# Shaping a minibinder against the phosphocarrier protein HPr

The binder covers a mostly helical face of HPr from Thermoproteota, where exposed leucines and a valine lie among polar and charged side chains. Neighbouring loops add a glycine, a histidine and two glutamates, among other residues. All structures and binding outcomes here are computational predictions, and none comes from an experiment.

Target sequence: MARKRTAVKLMNELGLSGRAASLFVETARKFKSHIIVQKDGEKADAKNLHKVLSLHAECGHTIVITAEGPDAEEAVSELVSLVKNRFGEMKKFRM

Starting binder, 75 residues: SLEAELREYRRRIAALARRFPGHPRKLLRLDFAAIFLDSVPEHRGIARRRGLSAEEYARRVMADYYDWVLEDEQQ

In silico complex, binder last:
């Protein structure tokens, strides 16, 4: 079993709310690993939208993503990428 | 009113779900929209910090959900 933990700052307008939170949860549900997202010590199952919304994690807040399971590294990598790309609310990387 | 708008959004979600019975990702996204709507009264702080009424916040987010559900997945 692999374990991975990474901190990332929310940079999108509404933070971890609305469509962004739903996309985060949808993405997390693709993986077998148990995934926890934290803000200021409050923990949420990343596969449970109600719990994720209850974090009240906003733009500028740092969240910590912890995954444990057979695909933990892939799960964290994809979720961090989603956050860094502002959940698709901004232009893609310039090429 | 907020109550009336939330009720209308839930009605539209149900109608959309009946249109996409073979689309599990679209149906999941509609389920997420319903969960979001249930959270709106409790998440008024986010709307207030943005200078939005709860109604304006819900409208903006629901427009995003509709776009997401109706989007072609071949992008």

The binder engages through its second and third helices. Its Phe32, Tyr65 and Trp68 gather around target Ser22, while its arginines pair with target Glu13, Glu26 and Glu58. Each round edits the running best, initially this starting design.

## Round 1

Changing binder Phe36 to Glu, in helix 2, is predicted to impair binding severely and is discarded. The ring rests against target Gly18. Glutamate hydrogen-bonds to that glycine's backbone and touches target Leu53, but binder Ile35, Val61 and Tyr65 each give up some packing. The cost of partly burying a charge may outweigh the new bond.

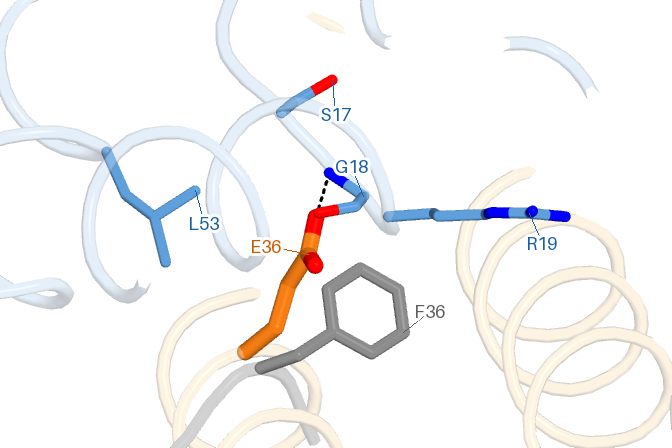
Phe36 to Glu, with the old side chain gray, the new one orange, and target Ser17, Gly18, Arg19 and Leu53 blue. Only one of the repeated predictions is pictured each time, with dashes for its possible hydrogen bonds; the text goes by what most predictions agree on, which may be fewer bonds.

## Round 2

Arg25 to His and Arg49 to Met, both in binder helix 2, give a predicted loss and are dropped. His25 lacks the salt bridge to target Glu26, and Met49 still touches target Glu58 but cannot pair with its charge. Either missing bridge could be responsible.

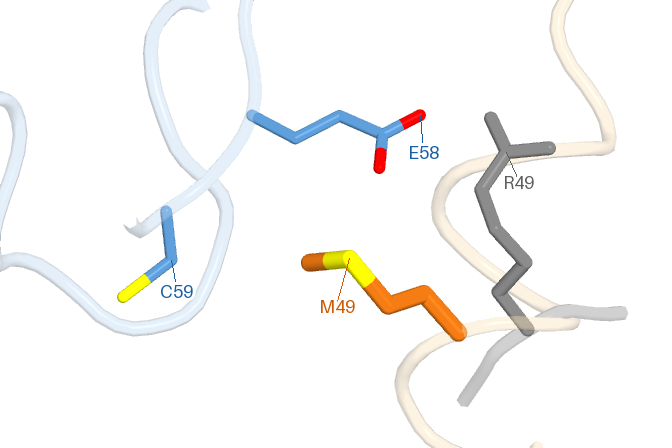
Arg49 to Met beside target Glu58 and Cys59.

## Round 3

Binder helix 2 takes Arg25 to Tyr, Glu42 to Arg and Arg49 to Glu, which the calculation strongly disfavors. The running best stands. The arginines that pair with target Glu26 and Glu58 are gone, and position 42, near target His56, reverses charge. Binder Glu49 might repel target Glu58, but the complex is too uncertain to show this.

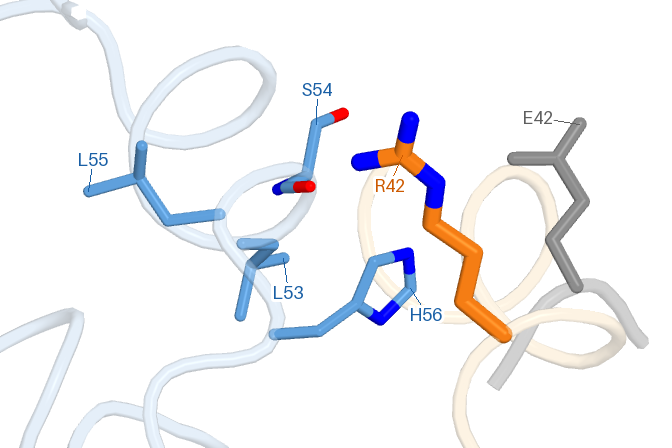
Glu42 to Arg, overlaid on the earlier pose, near target Leu53 and His56.

## Round 4

With Ala34 to Lys in binder helix 2, and Val61 to Phe and Tyr65 to Phe in helix 3, computed binding goes down sharply, so none is kept. Phe65 lacks the hydroxyl that lets tyrosine hydrogen-bond to target Ser22 and the Gly18 backbone, and Phe61 may crowd that glycine. Binder Ala34 has no lasting target contact. Without a reliable pose, the cause stays open.

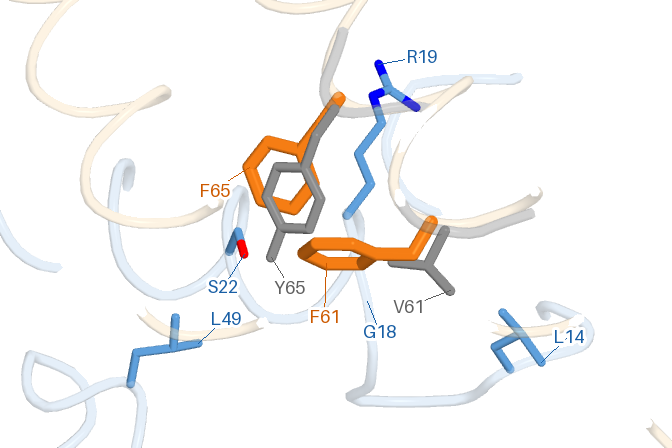
Tyr65 to Phe and Val61 to Phe near target Gly18, Arg19 and Ser22.

## Round 5

Arg29 to Thr, Ser39 to Gln and His43 to Asp, along binder helix 2, are predicted to be very damaging and are set aside. The original residues respectively pair with target Glu26, graze target Leu53 and lean on target His56. The variant cannot be placed reliably, and no edit can be singled out.

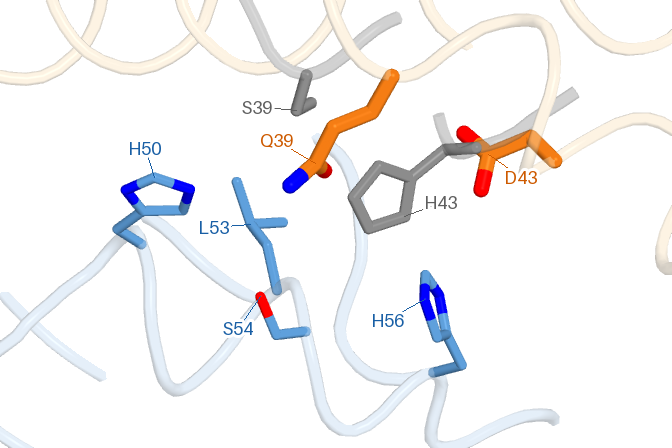
His43 to Asp and Ser39 to Gln near target His50, Leu53 and His56.

## Round 6

Glu5 to Phe in binder helix 1, with Phe36 to Ser and Val40 to Leu in helix 2, is predicted to improve binding. All three enter the running best. Ser36 only brushes target Gly18 and Leu53, positions 5 and 40 hold no steady target contact, and binder Arg49 and Val61 lose packing, so the contacts do not explain the gain. The ring appears dispensable here, suggesting that round 1 suffers from the glutamate itself.

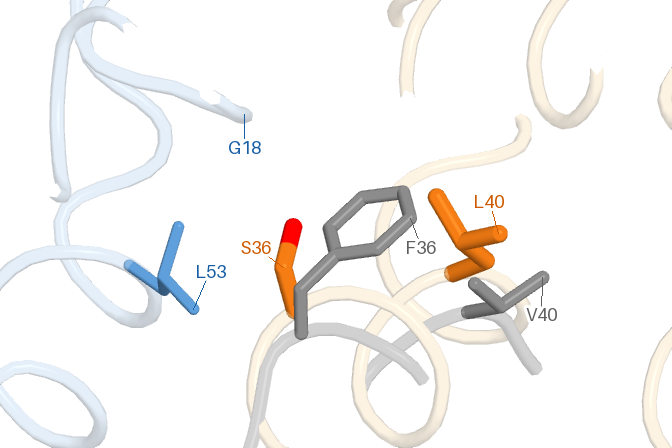
Phe36 to Ser and Val40 to Leu with target Gly18 and Leu53.

## Round 7

Binder Arg50 to Ala, in helix 2, brings a predicted gain and is carried forward. Alanine still touches target Glu13, without the salt bridge. Binder Ile46 now meets target Leu14 and binder Arg49 settles against target Glu58, while binder Phe32 loses touch with target Val25 and Glu26. This repacking may compensate for the missing bridge.

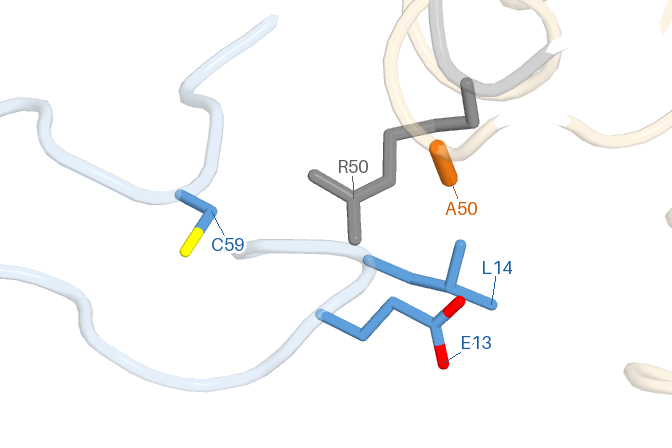
Arg50 to Ala beside target Glu13 and Leu14.

## Round 8

Ser39 to Asp in binder helix 2 and Arg60 to Glu in helix 3 produce a large predicted loss and are rejected. Ser39 lies against the hydrophobic target Leu53, and Arg60 pairs with target Glu13. Both sites seem ill suited to a negative charge, though no dependable pose confirms it.

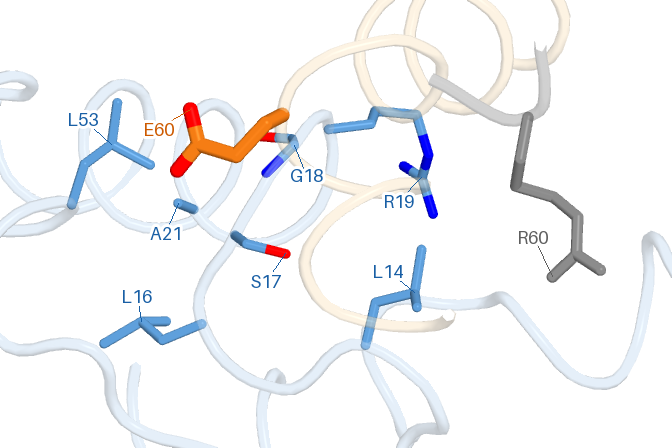
Arg60 to Glu, overlaid on the earlier pose, near target Leu14, Ser17 and Arg19.

## Round 9

Computed binding goes up with Ala14 to Asp in binder helix 1 and Ala50 to Arg in helix 2, and this becomes the running best. The restored arginine takes a different role, hydrogen-bonding to the backbone of target Glu13 and pairing with target Glu58. Binder Phe32 recovers its packing and binder Asp64 pairs with target Arg19, while binder His43 and Ile46 release target Leu53 and Leu14. Asp14 has no steady target contact but could act indirectly, so the credit cannot be divided.

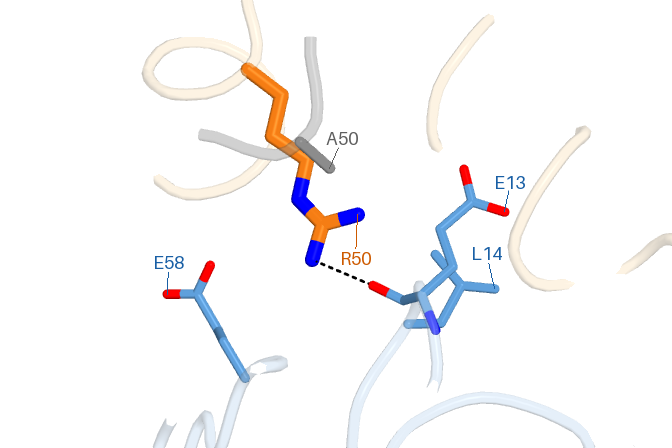
Ala50 to Arg near target Glu13 and Glu58, with the old binder overlaid on the new pose.

## Round 10

Binder His43 to Arg, alone in helix 2, is strongly disfavored by the calculation, so histidine stays. Its ring both nestles against and hydrogen-bonds to target His56. The longer, charged arginine probably cannot reproduce that fit, although its own placement is uncertain.

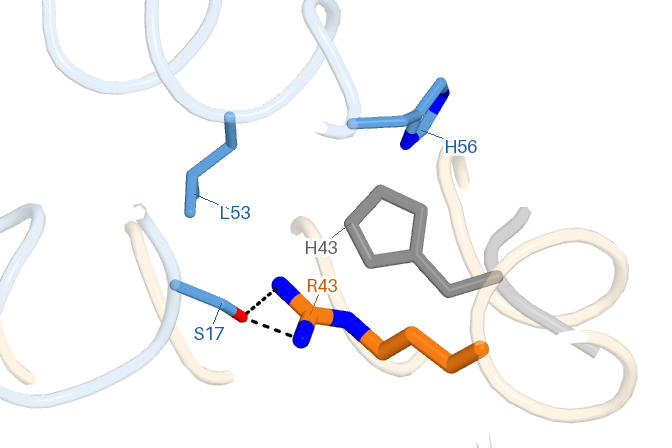
His43 to Arg with target Ser17, Leu53 and His56.

## Round 11

His43 to Arg, joined by the binder loop edits His23 to Ser and Gln74 to Arg, is predicted to impair binding greatly and is not adopted. Arg43 leaves target His56 and merely skims target Ser17. The binder shifts, and its Arg50 loses the bridge to target Glu58. Neither loop position engages the target steadily, before or after.

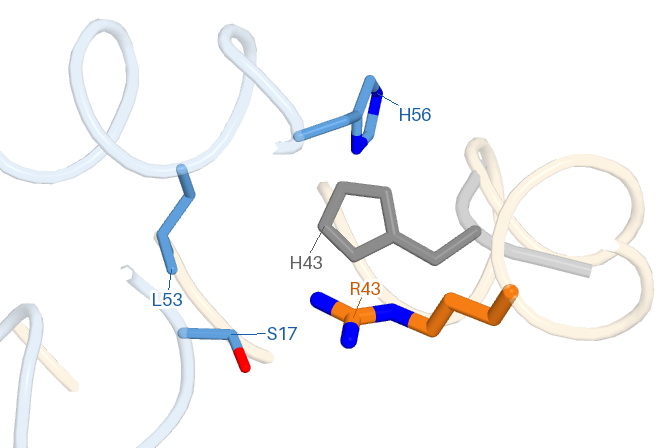
His43 to Arg near target Ser17, Leu53 and His56.

## Round 12

Binder His43 to Arg with Gln74 to Arg gives another large predicted loss, leaving the running best unchanged. Arg43 only grazes target Ser17 and Leu53, the binder again moves, and its Arg50 parts from target Glu58. Given round 10, the edit at position 43 is the likely cause.

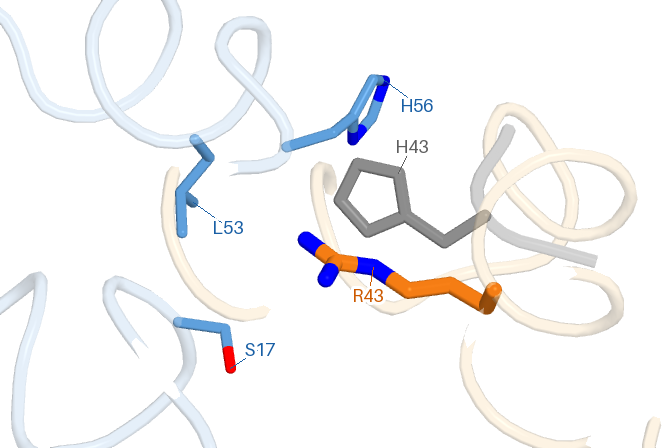
His43 to Arg alongside target Ser17, Leu53 and His56.

## Round 13

Leu28 to Arg, Phe32 to Asn and Arg50 to Lys, in binder helix 2, are predicted to be damaging and are dropped. Phe32 spans target Ser22, Val25, Glu26, Arg29 and Leu49, whereas the small, polar asparagine reaches only Leu49. Binder Lys50 keeps neither the hydrogen bond nor the salt bridge, and position 28 loses its faint touch on target Arg29. Any of these may contribute.

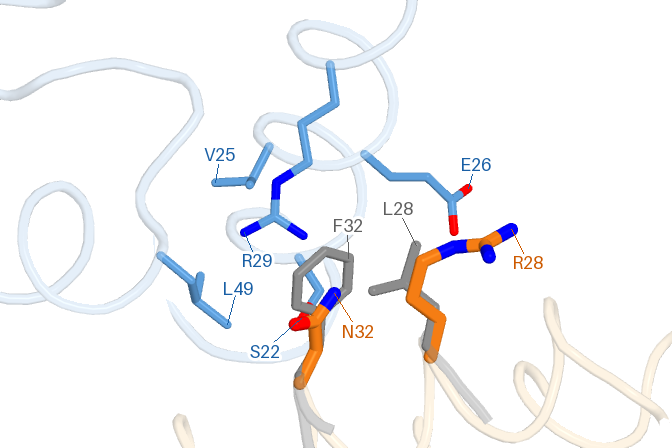
Phe32 to Asn and Leu28 to Arg near target Val25, Arg29 and Leu49.

## Round 14

With Glu42 to Gln in binder helix 2 and Trp68 to Arg in helix 3, computed binding falls steeply, and neither is kept. Trp68 covers target Arg19, Ser22, Leu23 and Glu26, while binder Glu42 hardly reaches target His50 and His56. Losing the broad ring seems the likelier cause, but the new contacts are unresolved.

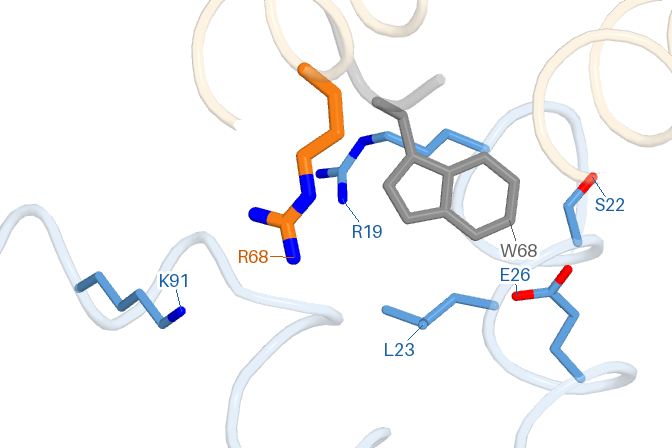
Trp68 to Arg with target Arg19, Ser22, Leu23 and Glu26.

## Round 15

Binder His43 to Tyr and Trp68 to Ile are heavily disfavored by the calculation and are discarded. Tyrosine may be too bulky beside target His56, and isoleucine too small to cover the target helix as tryptophan does. No trustworthy pose emerges to test either idea.

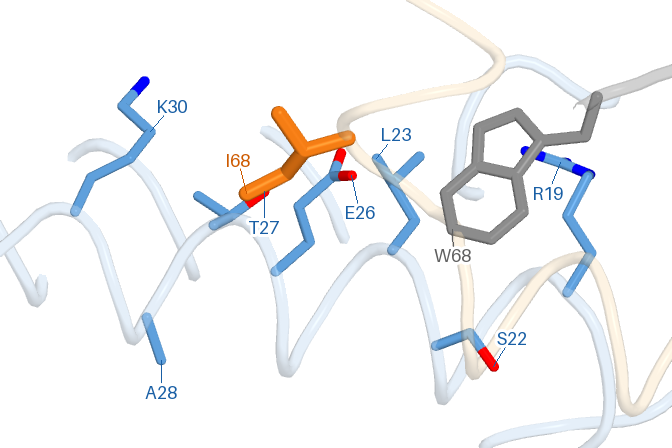
Trp68 to Ile, overlaid on the earlier pose, near target Arg19, Leu23 and Glu26.

## Round 16

Binder Gln74 to Arg alone is predicted to be tolerated, with essentially no change, and the running best stays. Neither side chain holds a target contact from this loop, although binder Asp64 loses its bridge to target Arg19. This further implicates Arg43 in rounds 11 and 12.

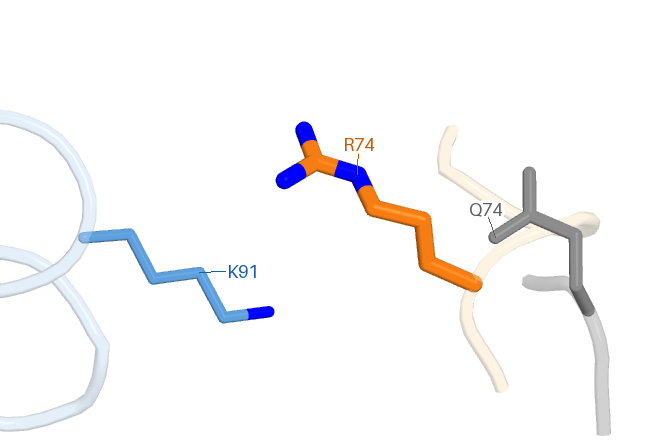
Gln74 to Arg with target Lys91, the old binder overlaid on the new pose.

## What HPr wants from a binder

The overall best comes from round 9 and is predicted to bind far better than the start, with a confidently modelled interface. It carries Glu5 to Phe, Ala14 to Asp, Phe36 to Ser and Val40 to Leu, none at a principal contact.

Final sequence: SLEAFLREYRRRIDALARRFPGHPRKLLRLDFAAISLDSLPEHRGIARRRGLSAEEYARRVMADYYDWVLEDEQQ

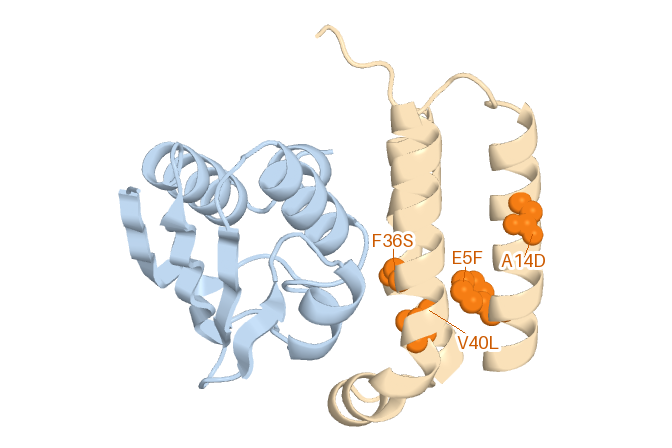
The final complex, with the target pale blue, the binder pale orange and side chains that differ from the start as orange spheres.

The predictions favor an aromatic centre on the binder: Phe32 and Trp68 spread across the target helix, and Tyr65 offering a hydroxyl to target Gly18 and Ser22. Binder Ile35 and Ile46 add nonpolar packing. Complementary charges surround them, with binder Arg29 at target Glu26, binder Arg49 and Arg50 at target Glu58, binder Arg60 at target Glu13, and binder Asp64 at target Arg19 and Lys92. Most of this rests on contacts and combined edits, and position 50 also accepts alanine.

Single edits give the firmest guidance: the predictions favor histidine over arginine at binder position 43, facing target His56, and disfavor glutamate at position 36. More tentatively, they argue against shrinking the central aromatics or placing acids opposite the target's glutamates.